A methionine on an exposed helix, flanked by a glutamate and an aspartate, marked the binding site on the target, a phage head-tail connector protein from Eggerthellaceae. The binder was a nanobody. Every structure and binding outcome described here was computed, and none was measured.

Target sequence: MELLDECRIAVRVASRSLDPELEMLIADAKRDMERVGVRPELLGDDAMDAMAKSAVVCFVKSHFGLDASPDERAFFEQSYRSHVAALLNSDANSASGGGAA

Starting nanobody: QVQLVESGGGVVQTGDSLMLSCTVSGHTSSVKVMGWFRQTPRKQREFVAAISWTSGATIYGNSVKGRFTVSRDNAKNMVYLRMNSLKPEDTAVYFCAVRLVPGYYLRQPERYDYWGQGTQVTVSS

Co-folded model of the target and the binder:
Amino acid sequence: MELLDECRIAVRVASRSLDPELEMLIADAKRDMERVGVRPELLGDDAMDAMAKSAVVCFVKSHFGLDASPDERAFFEQSYRSHVAALLNSDANSASGGGAA
Amino acid sequence: QVQLVESGGGVVQTGDSLMLSCTVSGHTSSVKVMGWFRQTPRKQREFVAAISWTSGATIYGNSVKGRFTVSRDNAKNMVYLRMNSLKPEDTAVYFCAVRLVPGYYLRQPERYDYWGQGTQVTVSS
């Protein structure tokens, strides 16, 4: 399942009319992750890391929804940050190759 | 607090191009989304375009897609709206607006936190 489809399902929207907004949120999440040190290779459309994908879904859920409650926003925002922290500490993010890479 | 100033409006002919600018000042580190809206005297503000300050991703209103391009220059705290193939129905006051959080339903004016005073664009037949 493509990331956009997963995000649409996650926010319970059947219509594609909000796809541009979802795509913007996806791009924002990826840029935010890159800024803090997540490797771009984990964020690619063709081979996106599973934890990175989950982080994007959390980011989208924290910012999507008409009048989402402060508690809902805080929960998914915290989940997003936890996923990003785990990514930063993951072997996949450190596999740039030793003295190496 | 964020201040917005639009510029570049004017009178042009059908088929012409025009570029609007929006200068963003004040607490600009908080800005997440910039939007362009337009308004005629008897209608509510119509969504024109939006751009993410974070990623540069863009969204366009259906009536302007393919003709208008929004872009940003974060270093200069500016947003631009290039309008090509202008039509009389594009005549309006154009407003820039900012949203301080990421979000959705960006086509709705009430999602935006600060607004400029607007610049008039008039397209003659």

Residues are numbered sequentially along each chain, not by an antibody scheme. At the start, the binder's CDR2 loop lay along the target helix carrying Glu21, Met24 and Asp28, while CDR3 reached from that helix to the target's Phe59 and His63 through Leu66. Each design was made from the parent sequence, meaning the best one so far.

## Design 1: S55R and L106K

The binder's Ser55 had touched target Ala27 and hydrogen-bonded to Asp28, and its Leu106 had rested against target Glu21 and Met24. With the parent sequence as the baseline, S55R with L106K sharply lowered predicted affinity. No reliable complex emerged. Placing positive charges near acidic residues apparently could not make up for the lost fit, though neither substitution was isolated.

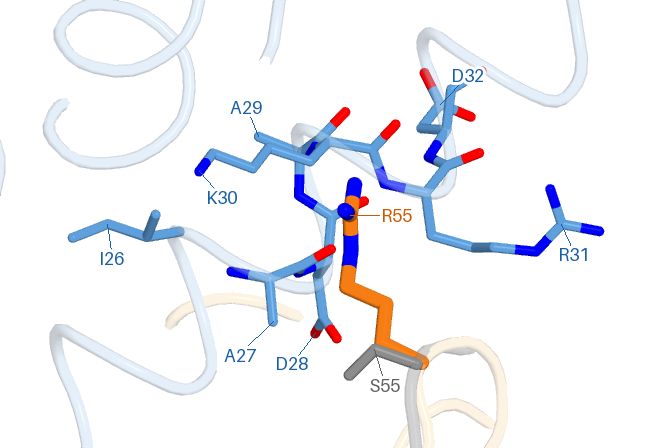
S55R overlaid on the parent's pose near target Ala27, Asp28 and Arg31, with the old side chain gray, the new one orange and target residues blue. Only one of the repeated predictions is pictured each time, with dashes for its possible hydrogen bonds; a bond that most other predictions lack is treated as absent in the text.

## Design 2: A50M

The binder's Ala50 had only grazed target Met24. When A50M was made, predicted binding went down. Met50 made fuller contact with Met24, so the contacts alone did not explain the loss.

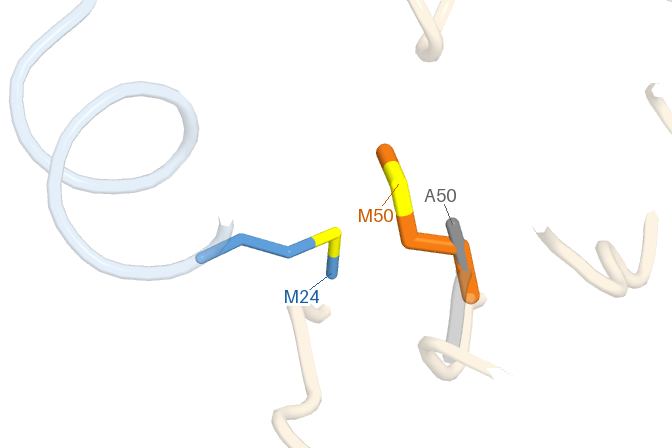
A50M beside target Met24.

## Design 3: I51V, I59L and P102L

In the binder, Ile51 had brushed target Met24, Ile59 had covered Pro20, Glu21 and Met24, and Pro102 had met Phe59 and His63. Per the model, these substitutions together probably cut affinity greatly. The binder could not be placed with confidence, and the cause could not be assigned to any one change.

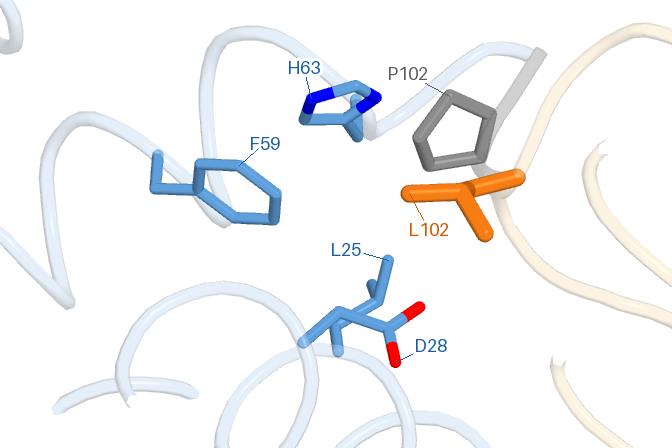
P102L among target Leu25, Asp28, Phe59 and His63.

## Design 4: P102T

The binder's Pro102 had sat against target Phe59 and His63. Relative to the parent sequence, P102T kept predicted affinity near baseline and was not retained. Thr102 touched target Leu25 and His63, which suggested a roughly even trade of one hydrophobic neighbor for another.

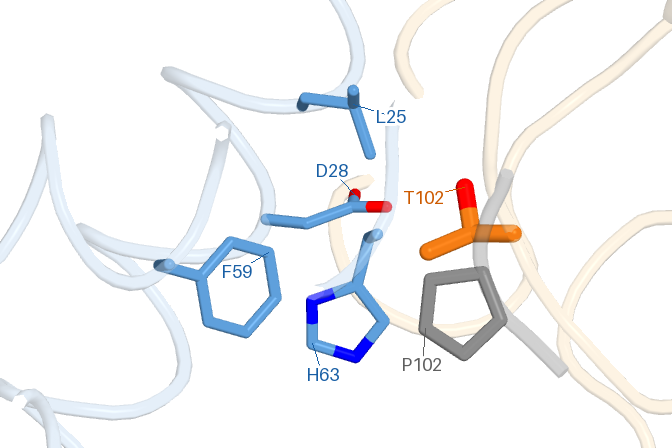
P102T among target Leu25, Asp28, Phe59 and His63.

## Design 5: T54L and P102L

The binder's Thr54 had contacted target Asp28 and Arg31, and its Pro102 the rings of Phe59 and His63. With leucine at both positions, predicted binding went up, and this became the parent sequence. Leu54 additionally reached target Arg35, while Leu102 kept proline's partners. Leucine may have covered the arginine stems and aromatic rings better, but neither substitution could be credited alone.

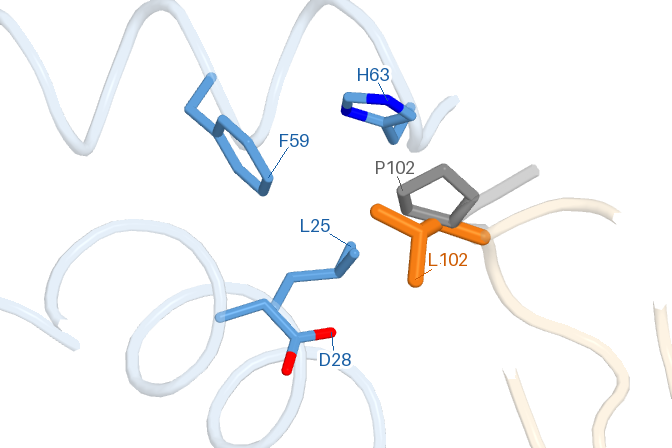
P102L with target Leu25, Asp28, Phe59 and His63.

## Design 6: Y104R

In the new parent, binder Tyr104 had touched target Glu21 and Phe64 through Leu66, hydrogen-bonding to the backbone of Gly65 and Leu66. Per the model, Y104R probably boosted affinity, and it was carried forward. Arg104 made steady contact only with Phe64, so the contacts did not account for the gain. A flexible, positive side chain may have suited an aromatic surface near acidic Glu21.

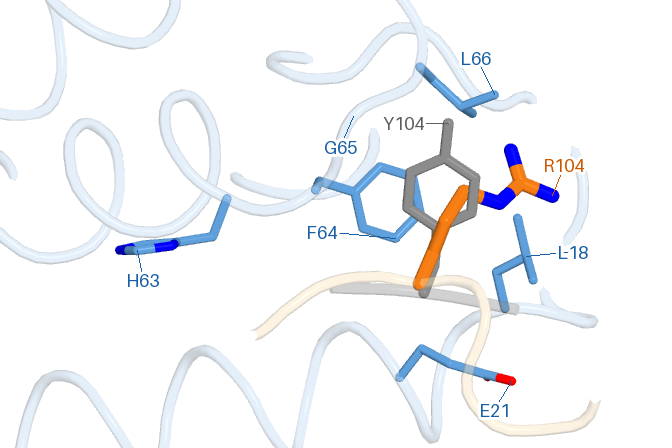
Y104R near target Leu18, Glu21 and His63 through Leu66.

## Design 7: L106N

The binder's Leu106 had leaned on target Glu21 and Met24. Against the parent sequence, L106N left predicted affinity about level and was set aside. Asn106 lost Met24 but hydrogen-bonded to Glu21, so a polar gain plausibly balanced a hydrophobic loss.

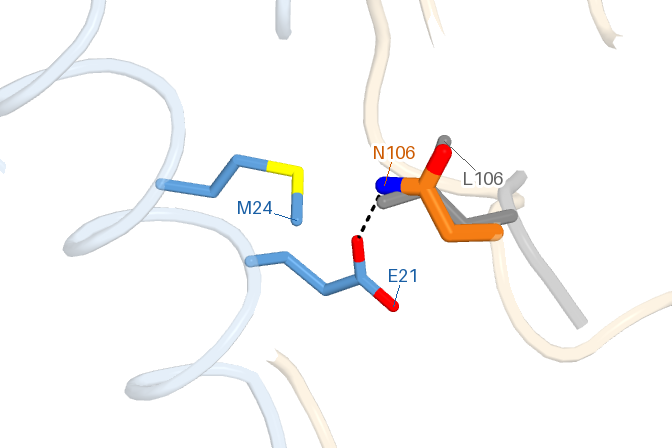
L106N beside target Glu21 and Met24.

## Design 8: V31I

Val31, in the binder's CDR1, had made no lasting contact with the target. When V31I was made, predicted binding essentially stayed put, as did the parent sequence. Ile31 also lay off the interface, where an extra carbon presumably mattered little.

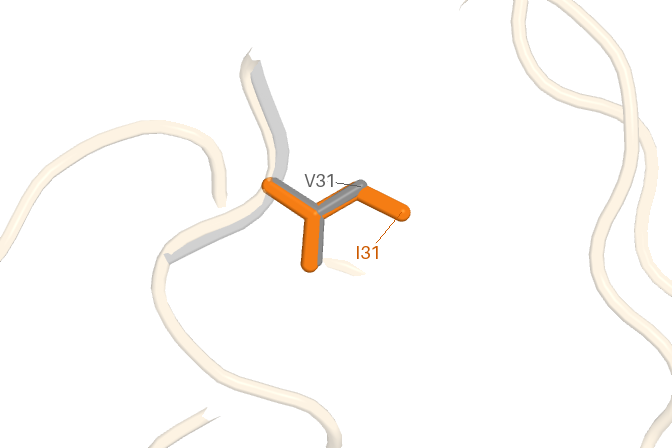
V31I, with no target residue close enough to draw.

## Design 9: A57S and R107Y

The binder's Ala57 had rested on target Met24, and its Arg107 had formed a salt bridge with Glu21. Per the model, the pair probably lowered affinity. Ser57 and Tyr107 kept the same neighbors, and the backbone of binder Tyr105 and Leu106 gained hydrogen bonds to Glu21. The lost salt bridge, or a hydroxyl beside the nonpolar methionine, may have outweighed those bonds.

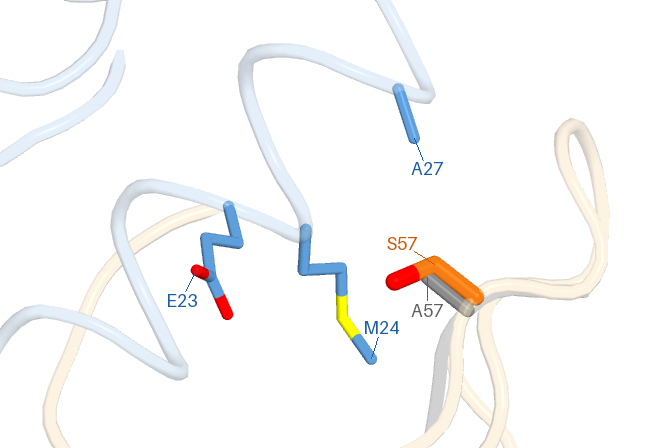
A57S near target Glu23, Met24 and Ala27.

## Design 10: S55V

The binder's Ser55 had nestled against target Ala27 and Asp28, hydrogen-bonding to the latter. With the parent sequence as the baseline, S55V alone lowered predicted affinity steeply. No dependable binding orientation was found. Valine has no hydroxyl to offer the carboxylate, and its branched side chain may also have crowded the helix.

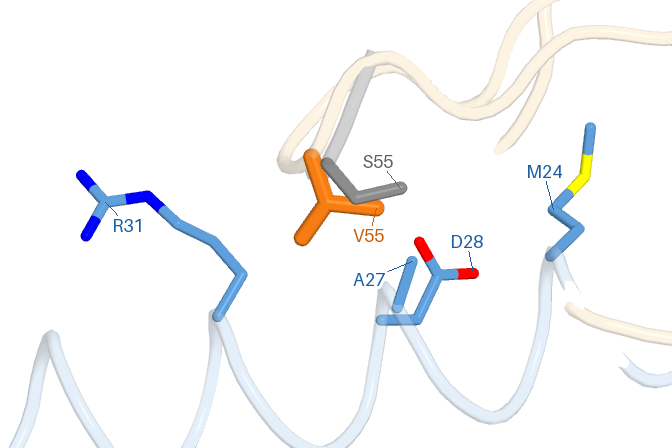
S55V overlaid on the parent's pose near target Met24, Ala27, Asp28 and Arg31.

## Design 11: W53R

Although it lay within CDR2, the binder's Trp53 had not consistently touched the target. With W53R, predicted binding hardly moved, and the parent sequence was kept. Arg53 found no steady partner either, which likely explained why such a different side chain was tolerated.

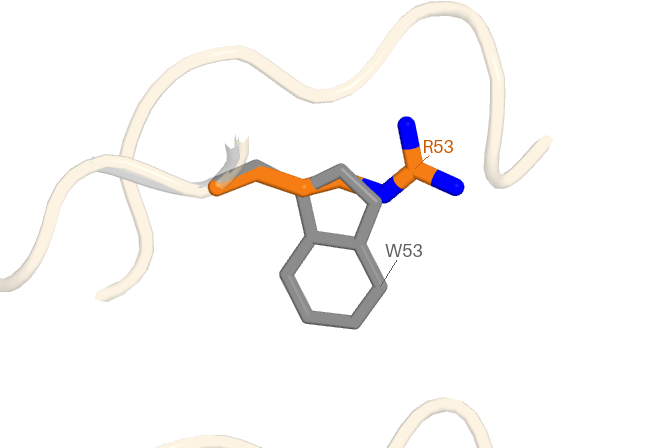
W53R, with no target residue near enough to show.

## Design 12: L54W

In this parent, binder Leu54 had lain against target Asp28, Arg31 and Asp32. Per the model, L54W probably lowered affinity by a wide margin. Trp54 touched Arg31, Asp32 and Arg35 but left Asp28, which binder Leu102 now contacted. The bulky indole may have disturbed how CDR2 sat on the helix.

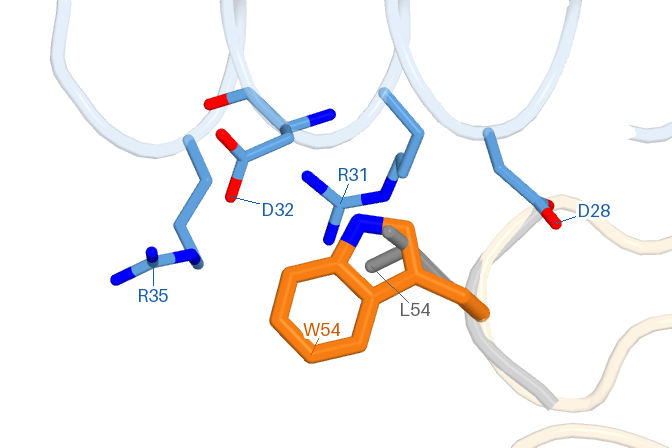
L54W among target Asp28, Arg31, Asp32 and Arg35.

## Design 13: A57S, Y105G and R107Y

In the binder, Ala57 had touched target Met24, Tyr105 had skimmed Gly65 and Leu66, and Arg107 had paired with Glu21. Compared with the parent sequence, these substitutions held predicted affinity near baseline and were not adopted. Ser57 stayed on Met24, Tyr107 lay against Glu21, and the backbone of Gly105 and Leu106 hydrogen-bonded to that glutamate. Only Y105G distinguished this from design 9, so glycine appeared to offset that loss, perhaps by letting the loop relax.

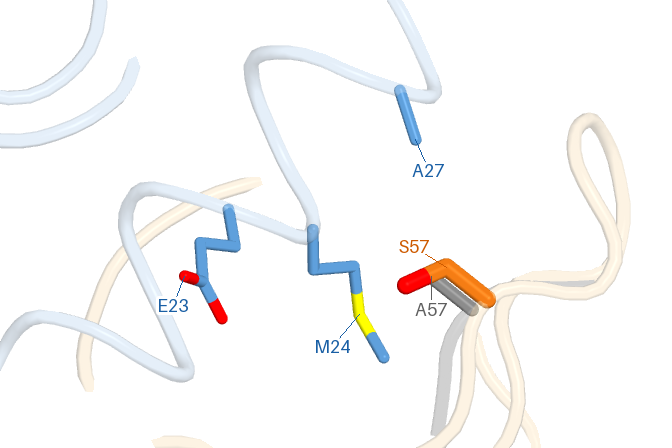
A57S beside target Glu23, Met24 and Ala27.

## Design 14: I59Y

The binder's Ile59 had spanned target Pro20, Glu21 and Met24. When I59Y was made, predicted binding fell a long way. Tyr59 retained only Pro20, suggesting that a long, flat ring could not follow the helix surface as isoleucine had.

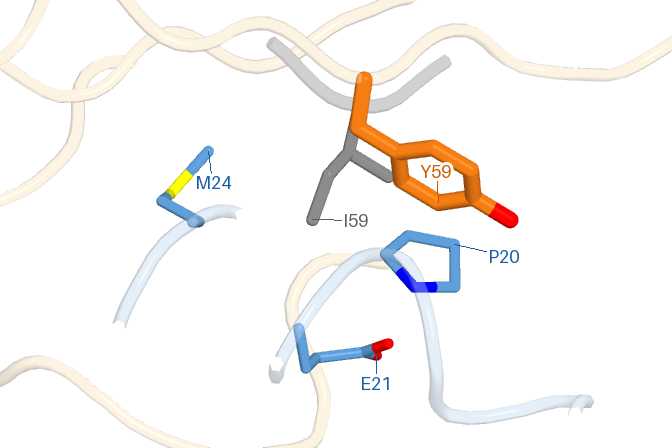
I59Y beside target Pro20, Glu21 and Met24.

## Design 15: L54Q and S55F

The binder's Leu54 had contacted target Asp28, Arg31 and Asp32, while its Ser55 had touched Ala27 and hydrogen-bonded to Asp28. Per the model, the pair probably weakened affinity severely. The binder's placement became uncertain. Loss of the serine hydroxyl was a plausible cause, as in design 10, though Gln54 could have contributed.

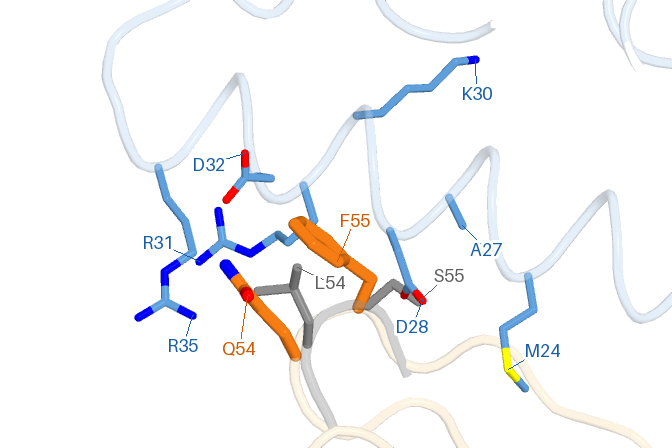
L54Q and S55F overlaid on the parent's pose near target Ala27, Asp28, Arg31 and Asp32.

## Design 16: V33I, Y105G and R107Y

In the binder, Val33 had lacked a steady partner, Tyr105 had grazed target Gly65 and Leu66, and Arg107 had been salt-bridged to Glu21. Against the parent sequence, this combination kept predicted affinity roughly at baseline and was dropped. Ile33 just reached target Met24, and Tyr107 contacted Glu21. Backbone hydrogen bonds from binder Gly105 and Leu106 to Glu21 reappeared, and with a more flexible loop may have compensated for the salt bridge.

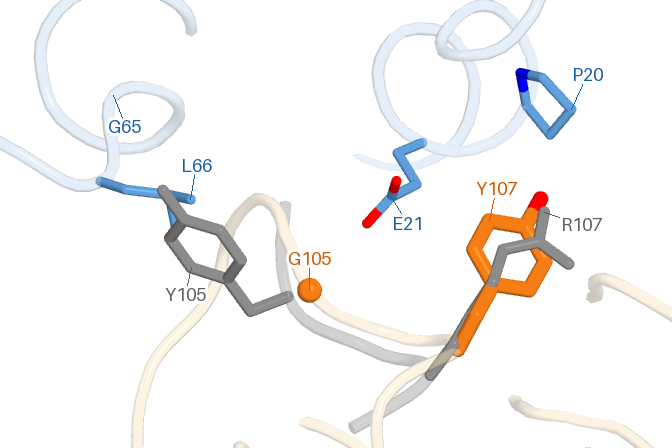
Y105G and R107Y near target Pro20, Glu21, Gly65 and Leu66.

## Design 17: L54P, S55G and A57K

The binder's Leu54, Ser55 and Ala57 had lined the target helix from Met24 to Asp32. When all three were replaced, predicted binding dropped drastically. No trustworthy interface remained to inspect. Proline could have distorted the loop, glycine lacked the hydroxyl for target Asp28, and lysine may have been too long beside Met24, but these effects were not separable.

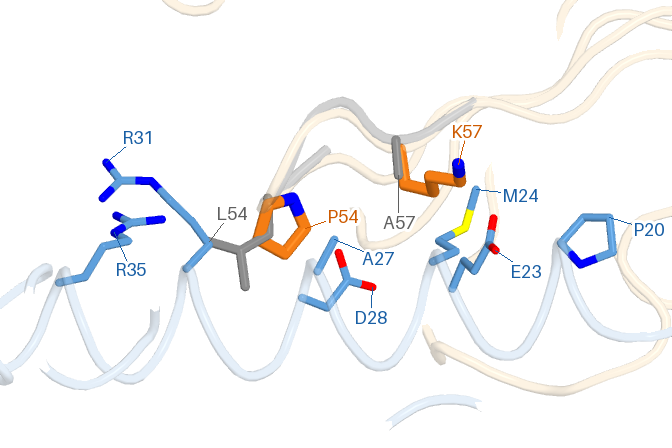
L54P and A57K overlaid on the parent's pose near target Met24, Ala27, Asp28 and Arg31.

## Design 18: W53R, Y105G and L106N

In the binder, Trp53 had made no steady contact, Tyr105 had brushed target Gly65 and Leu66, and Leu106 had touched Glu21 and Met24. Per the model, the combination probably boosted affinity, and it became the parent sequence.

Asn106 hydrogen-bonded to target Glu21 through both side chain and backbone, Gly105 lightly touched Glu21 and Leu66, and Arg53 stayed off the interface. Elsewhere, binder Arg104 gained contact with Glu21 and binder Arg111 with Leu66, while Leu102 lost target Leu25 and Arg107 lost its salt bridge. W53R and L106N had each been neutral alone, so glycine may have helped the loop settle around Glu21, though Y105G was never tested by itself.

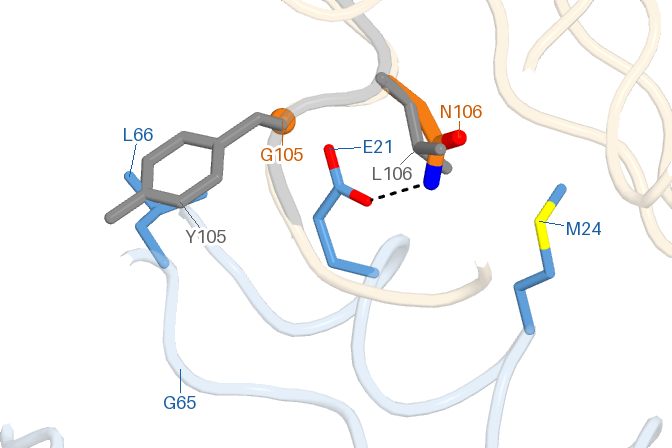
Y105G and L106N near target Glu21, Met24, Gly65 and Leu66.

## Design 19: S52L

The binder's Ser52 had touched target Met24 and hydrogen-bonded to Asp28. With the parent sequence as the baseline, S52L greatly lowered predicted affinity. No convincing bound arrangement was obtained, likely because leucine removed a hydrogen-bond donor and added bulk in a tight space.

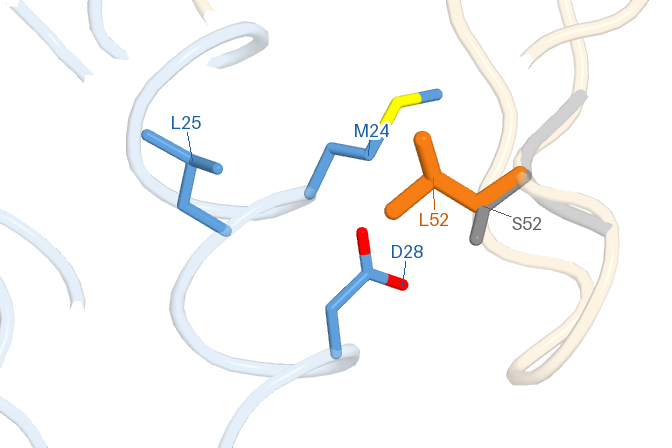
S52L overlaid on the parent's pose near target Met24, Leu25 and Asp28.

## What the predictions favored

Design 18 was the best overall, carrying W53R, T54L, P102L, Y104R, Y105G and L106N. It was predicted to bind far better than the starting nanobody, with a confidently modelled interface.

Final sequence: QVQLVESGGGVVQTGDSLMLSCTVSGHTSSVKVMGWFRQTPRKQREFVAAISRLSGATIYGNSVKGRFTVSRDNAKNMVYLRMNSLKPEDTAVYFCAVRLVLGRGNRQPERYDYWGQGTQVTVSS

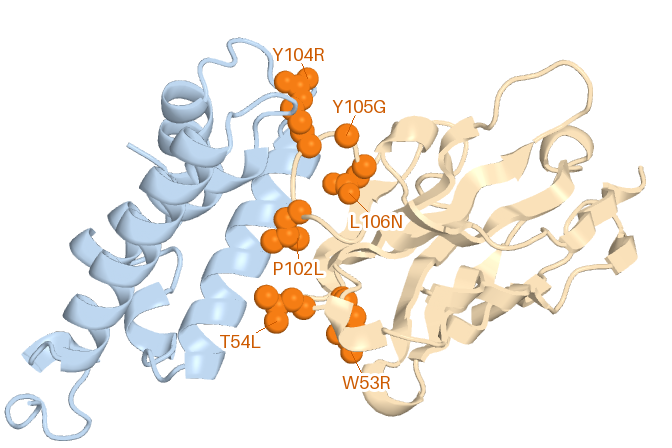
The final complex, with the target pale blue, the binder pale orange and side chains that differ from the start as orange spheres.

Along the target helix, the predictions favored small hydrogen-bond donors facing Asp28, supplied by binder Ser52 and Ser55. Target Met24 suited the compact, nonpolar Ala57 and Ile59 of the binder. Leucines at binder positions 54 and 102 were favored as a pair, the first lying across target Asp28, Arg31, Asp32 and Arg35, and the second against Phe59 and His63.

Elsewhere in CDR3, the predictions favored Arg104, which finally touched target Leu18, Glu21, Phe64 and Leu66 and formed a backbone-to-backbone hydrogen bond with Phe64. Binder Arg111 also contacted Leu66. Target Glu21 was best served by hydrogen bonds from binder Asn106 next to a flexible Gly105, a setting in which the salt bridge was dispensable.

The changes to avoid in the binder, according to the predictions, were replacing Ser52 or Ser55, putting a large aromatic residue at 54 or 59, lengthening Ala50 to methionine, and combining A57S with R107Y while Tyr105 remained.